A lone tyrosine is the only aromatic residue in this site on the plasmid mobilization relaxosome protein MobC from Sphingomonadales, a largely helical surface of aliphatic side chains flanked by arginines. The structures here were computed, and every binding effect is a prediction drawn from them, not a measurement.

Target: MPGKSGSETRQRQIVRSTRWSAAEFARLAELARYSGCSEAELLRRLVNRASRQIIPSRELVTEIRRLGGNINQIARRLNGGGQVTAAELRAVYDDLLAAARIARS

Starting binder, 65 residues: MTNVEVLKKLLDEMSKEERKELLEIFEELIEAYKIYVEKYGDEDEEAFKFVENLEEVKEIYKKEQ

Co-folded model of the target and the binder:
Amino acid sequence: MPGKSGSETRQRQIVRSTRWSAAEFARLAELARYSGCSEAELLRRLVNRASRQIIPSRELVTEIRRLGGNINQIARRLNGGGQVTAAELRAVYDDLLAAARIARS
Amino acid sequence: MTNVEVLKKLLDEMSKEERKELLEIFEELIEAYKIYVEKYGDEDEEAFKFVENLEEVKEIYKKEQ
């Protein structure tokens, strides 16, 4: 069967239906929203993570080390009489979110 | 100022909703790192210290509630 080229060809051709309680589905939806992805995408990510026995990648350790270094720099500046801006603290918050996404993937 | 005090300053600057989210993130990172070390036996000193800081800040906030 000639397929349409490019974006209209489905890579995911298998459909499975499952039944959820309202509480289970609400949690799935909330986690997908946190992750910035669809519920289907989240489920696929969770299966991939489970195949590794929910063991975080070495990328997570690299991100944790980077966060530690950033915190060290802020602490040294403050100990030297400097200041930290709200924007710098916001950047640390964003970095923590990014590390959590790696841990979840 | 210690790394713990910097992290506490971060939490104090965030909204109530963001602070709750950050504390949940701390718990997730602590657990993920523990699982990583248990499986690989490969402990990174700087990452370990950071995770300890997360645990300490988490405990401070639980006691101050």

Each round altered the parent, the best binder so far. Swapped residues are always the binder's, and the partners they touch are the target's.

## Round 1: K39L

K39, in binder helix 2, rested against target I55. With K39L, the binder was predicted to bind more strongly and became the parent. Leucine only grazed I55 and P56, while binder Y40 traded its I55 contact for a hydrogen bond to the P56 backbone. The benefit may have been indirect.

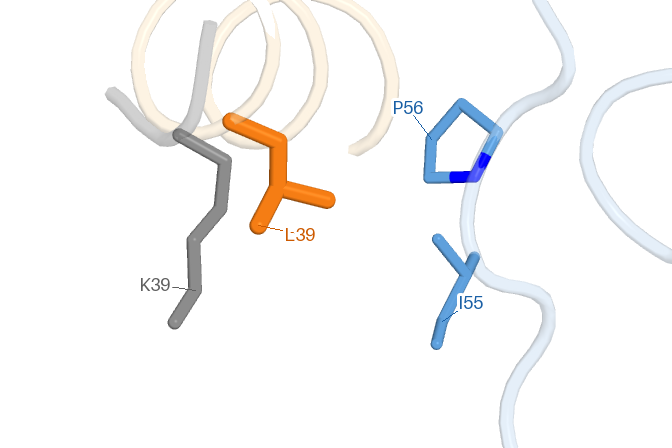
K39L beside target I55 and P56, with the old side chain gray, the new one orange and target residues blue. Dashes in these pictures mark polar contacts in a single prediction; some don't hold up in repeat predictions, and the text doesn't count them.

## Round 2: F50Y

F50, in helix 3, contacted target I64, L67, G68 and L96. When F50Y was introduced, the modeled complex was about as tight, and the parent stayed. Tyrosine hydrogen-bonded to N72 and touched R65 but left both leucines, so the gains and losses perhaps canceled.

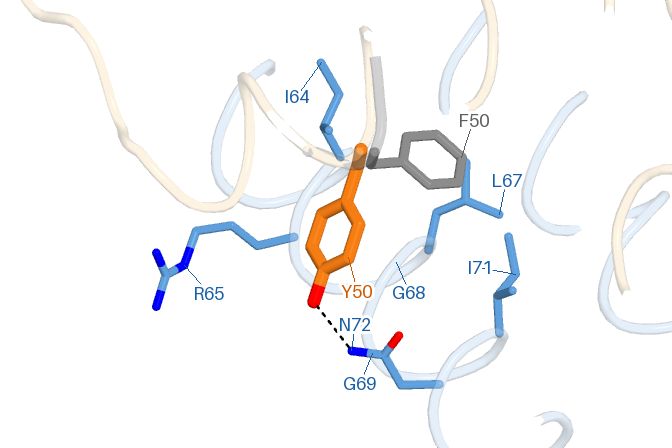
F50Y with target I64, L67, G68 and N72.

## Round 3: M1F

The N-terminal M1 lay against target L78, its backbone hydrogen-bonded to N79. For M1F, the predicted verdict was favorable, and the swap was kept. The partners were unchanged, but a rigid ring may cover L78 better than flexible methionine.

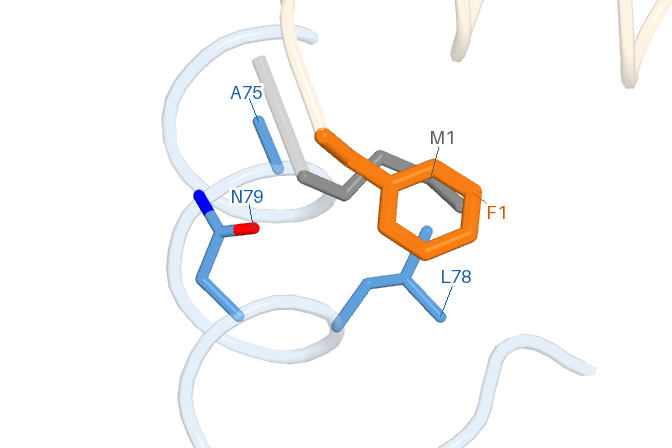
M1F near target A75, L78 and N79.

## Round 4: F1I/Y40P/F50M

F1 touched target L78 and N79, Y40 touched P56 and R58, and F50 met I64, L67 and G68. Edited by F1I/Y40P/F50M, the binder was expected to bind less strongly and was dropped. I1 kept the old partners and M50 added I71, but P40 lost steady contact. Proline in a helix is a plausible culprit, though no swap was isolated.

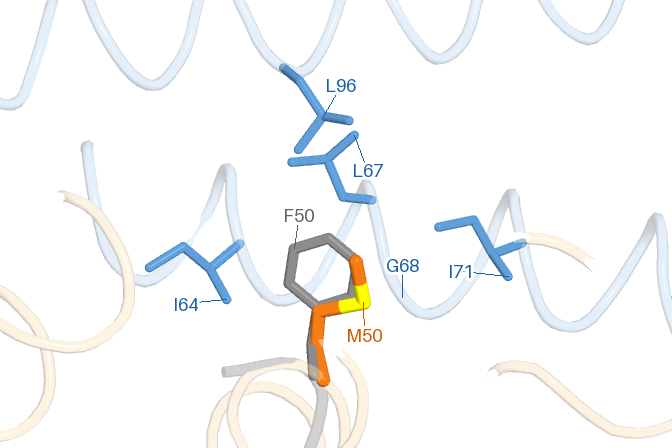
F50M among target I64, L67, G68, I71 and L96.

## Round 5: I25V/D42E/L54M

I25, in helix 2, met target L96, L97 and A100; binder D42 and L54 had no steady partners. When I25V/D42E/L54M was introduced, the predicted complex was tighter, and all three were kept. V25 gave up L97 and M54 stayed out of contact, while E42 formed a salt bridge with R58. Glutamate's longer reach may have helped, but the credit belonged to the set.

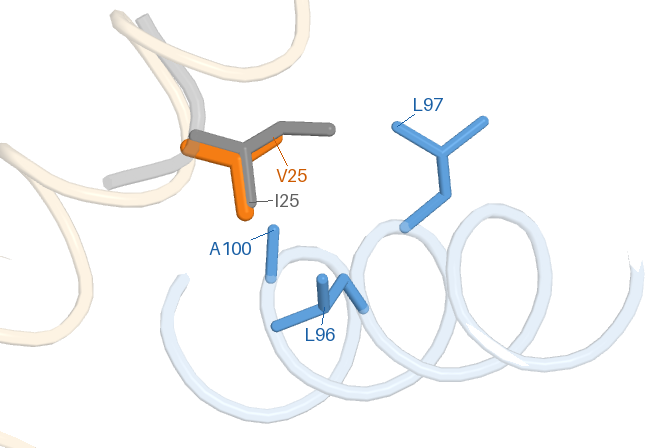
I25V facing target L96, L97 and A100.

## Round 6: N3A

N3, in helix 1, sat against target I71 and N72. Looking at N3A, the computed verdict was neutral, so the parent stood. Alanine merely brushed I71, N72 and A75, suggesting that asparagine had contributed little.

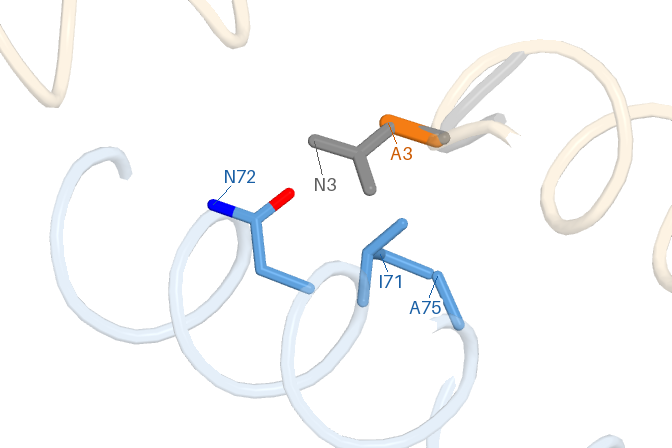
N3A beside target I71, N72 and A75.

## Round 7: E18Y/E42D/E46R

E18 paired with target R90 and touched Y93, E42 paired with R58, and E46 lay against R65. With E18Y/E42D/E46R, the binder was predicted to bind far less strongly and was discarded. Y18 lost the salt bridge and scarcely reached Y93, whereas D42 kept its bridge. R46 set a positive charge against R65. Lost attraction and added repulsion could both have mattered.

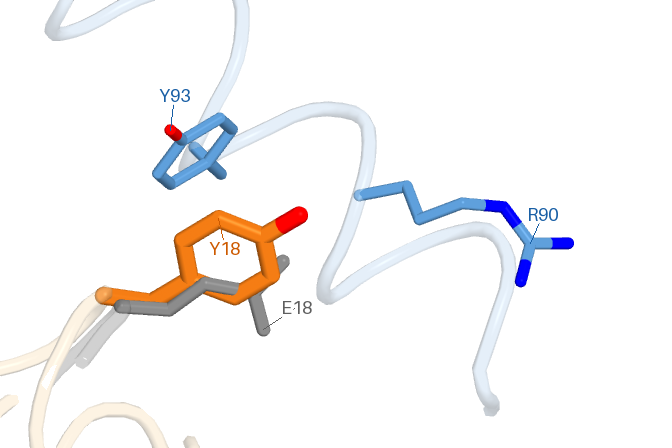
E18Y near target R90 and Y93.

## Round 8: K9I/M14L/E28I/I35E

K9 touched target L78, M14 touched R90 and Y93, E28 formed a salt bridge with R104, and I35 met P56. When K9I/M14L/E28I/I35E was introduced, the modeled complex was tighter, giving a new parent. I9 shifted to L89, L14 retained only Y93, and E35 stayed on P56. I28 nestled against target I54, A100 and R104. Added nonpolar packing may have outweighed the lost bridge, though the four effects could not be separated.

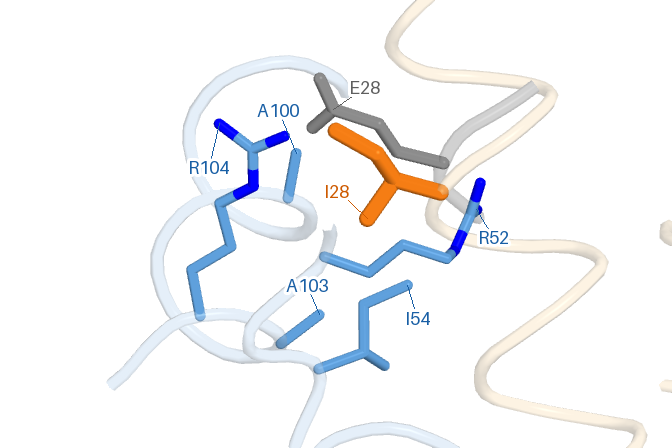
E28I with target I54, A100, A103 and R104.

## Round 9: L29E

L29, in helix 2, contacted target I64 and A99. For L29E, the predicted verdict was unfavorable, and leucine stayed. Glutamate lost both contacts and made a hydrogen bond to the A100 backbone, probably poor compensation for placing a polar group in nonpolar surroundings.

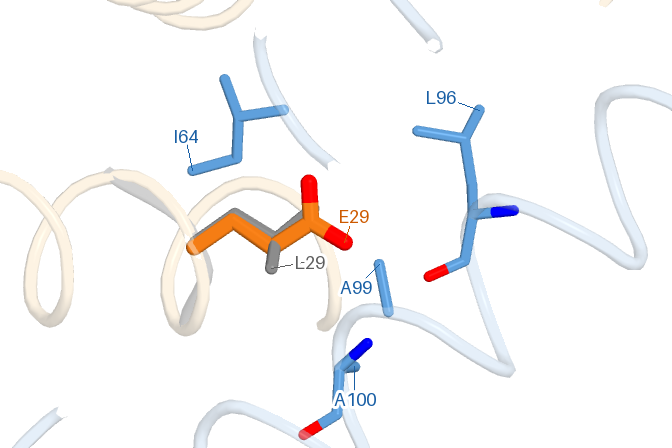
L29E near target I64, L96, A99 and A100, with the old binder overlaid on the new pose.

## Round 10: F1E/N3K/L10M/L14M

F1 touched target L78 and N79, N3 met I71 and N72, L10 met L89 and V92, and L14 met Y93. Edited by F1E/N3K/L10M/L14M, the binder was expected to bind less strongly and was set aside. K3 and M14 kept those partners and M10 added Y93 and L96, but E1 left L78. Uncovering that leucine was one possible cause.

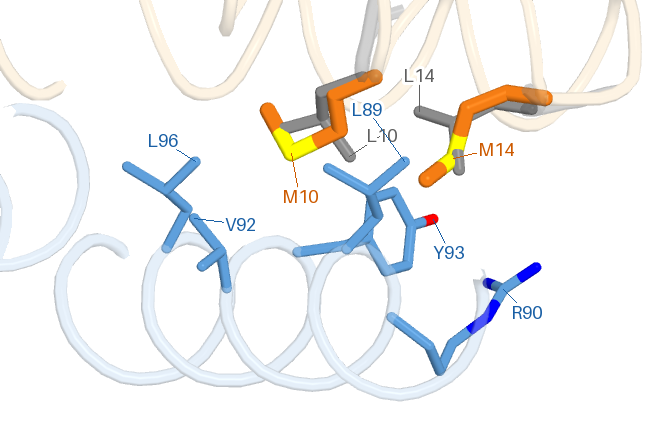
L10M and L14M along target L89, R90, V92, Y93 and L96.

## Round 11: F50W

In this parent, F50 touched target I64, L67, G68, I71 and L96. When F50W was introduced, the predicted complex was much weaker, so phenylalanine remained. Tryptophan lost both leucines, and binder L29 came away from I64. Since tyrosine had shed those leucines without a predicted penalty, the bulkier double ring probably disturbed the surrounding fit.

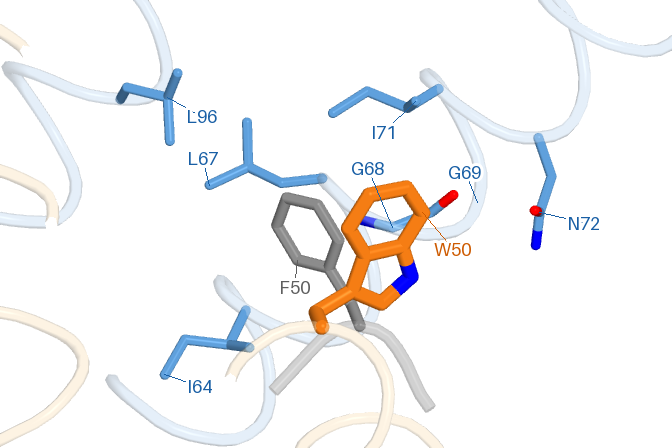
F50W among target I64, L67, G68, I71 and L96.

## Round 12: F1Y

F1 covered target L78 and hydrogen-bonded to N79 through its backbone. Looking at F1Y, the computed verdict was neutral, and the parent was retained. Tyrosine preserved both interactions and also leaned on N79. The ring apparently mattered more than the hydroxyl.

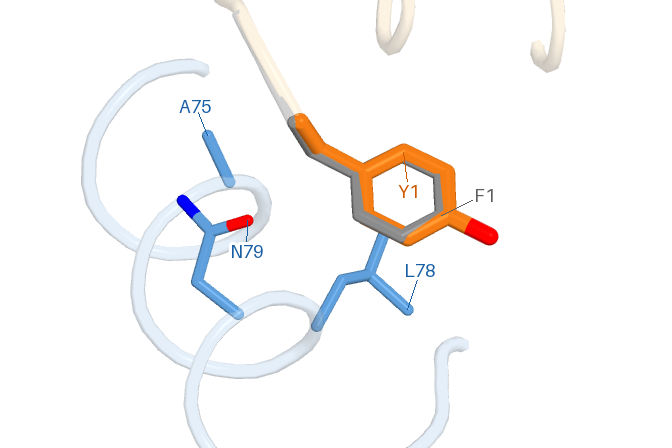
F1Y near target A75, L78 and N79, with the old binder overlaid on the new pose.

## Round 13: N3T/L10T/E13L/L29H

N3 met target I71 and N72, L10 met L89 and V92, E13 touched L89, and L29 touched I64 and A99. With N3T/L10T/E13L/L29H, the binder was predicted to bind far less strongly and was dropped. T3 lost N72, T10 lost V92, and L13 added A86. H29 added A100 and a hydrogen bond to the L96 backbone, while binder F26 left L96. Polar replacements for two interface leucines were plausible, unisolated causes.

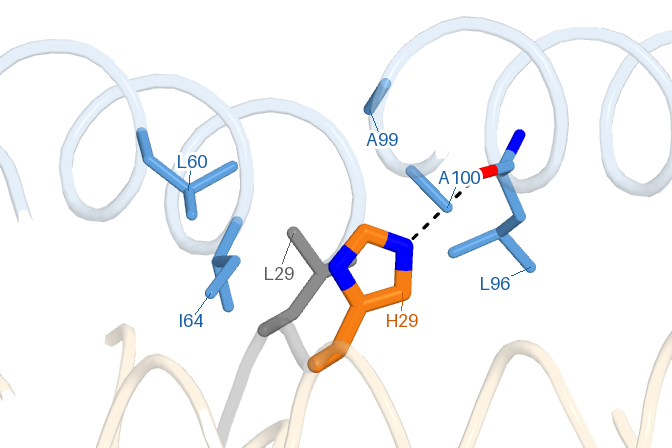
L29H with target L60, I64, L96, A99 and A100.

## Round 14: L14F

L14, in the loop after helix 1, touched target Y93. When L14F was introduced, the modeled complex was essentially no different, and leucine stayed. Phenylalanine also reached L89 and R90, so this position seemed to have room for a ring without needing one.

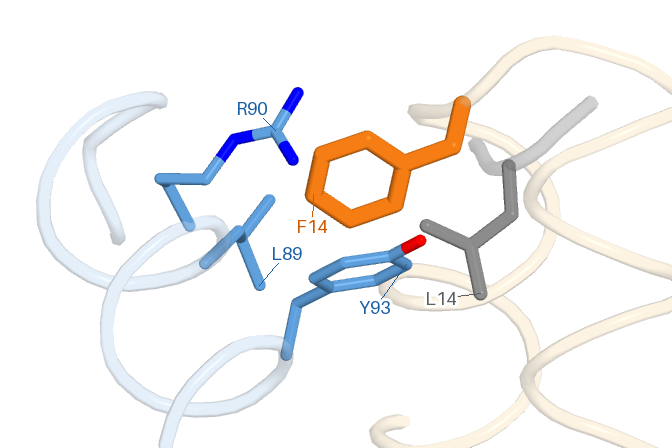
L14F beside target L89, R90 and Y93.

## Round 15: E35K

E35, in helix 2, lay against target P56. For E35K, the predicted verdict was neutral, leaving the parent in place. Lysine kept that contact, although binder Y36 lost a hydrogen bond to R58. Charge seemed unimportant here, perhaps because either side chain can meet proline with its carbon stem.

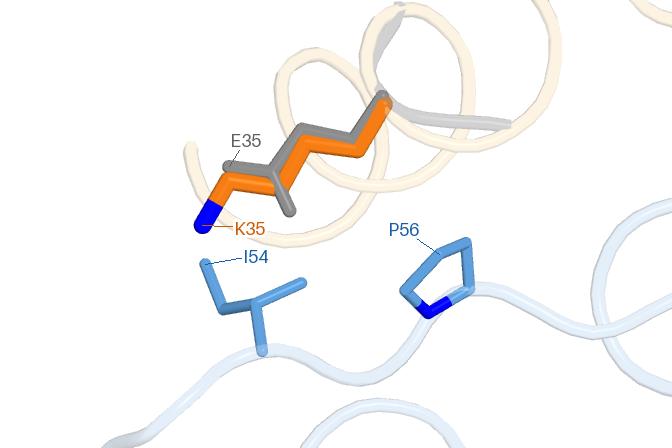
E35K near target I54 and P56.

## Round 16: A47Y

A47, in helix 3, touched target I64 and R65. Edited by A47Y, the binder was expected to bind about as strongly, and alanine stayed. Tyrosine contacted L60, V61 and I64, but binder Y33 lost V61 and F50 lost L67. The ring may simply have redistributed the packing.

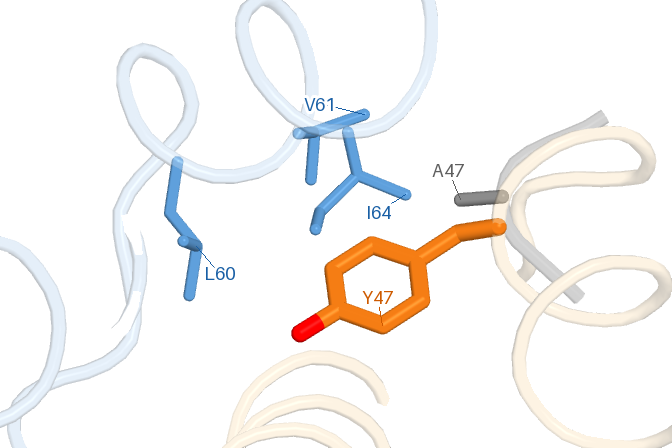
A47Y with target L60, V61 and I64, with the old binder overlaid on the new pose.

## What the target wants

The best design was the parent from round 8, carrying M1F/K9I/M14L/I25V/E28I/I35E/K39L/D42E/L54M. It was predicted to bind far better than the start, with a confidently modeled interface.

Final binder: FTNVEVLKILLDELSKEERKELLEVFEILIEAYKEYVELYGEEDEEAFKFVENMEEVKEIYKKEQ

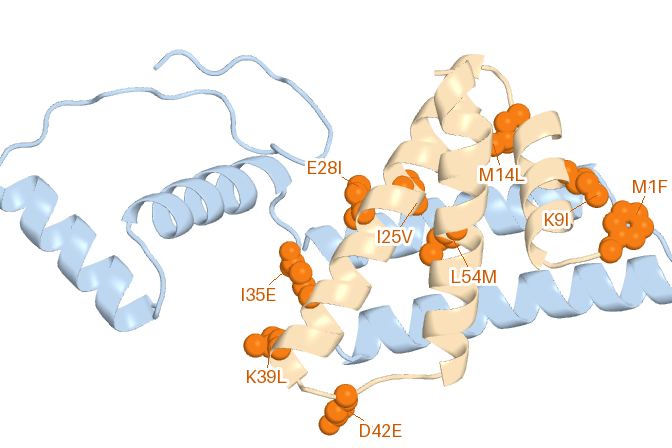
The final complex, target pale blue and binder pale orange, with side chains that differ from the start as orange spheres.

The predictions favored a broad nonpolar face. Single swaps supported an aromatic ring at binder position 1 over target L78, leucine at 29 against I64 and A99, and phenylalanine or tyrosine at 50 near I64 and G68. The final model also placed binder V6 and L7 on target I71, I9 and L10 on L89, and L22, V25, F26 and I28 along the stretch from Y93 to R104.

Around that face, the favored design paired binder E18, E42 and D44 with target R90, R58 and R65, although none of these bridges was tested alone. Binder positions 3, 14, 35 and 47 tolerated the single swaps tried. The predictions argued against tryptophan at 50 and glutamate at 29. Less certainly, since the evidence came from combined swaps, they discouraged proline at 40, polar replacements at 1, 10 and 29, and removing acidic side chains beside target R90 and R65.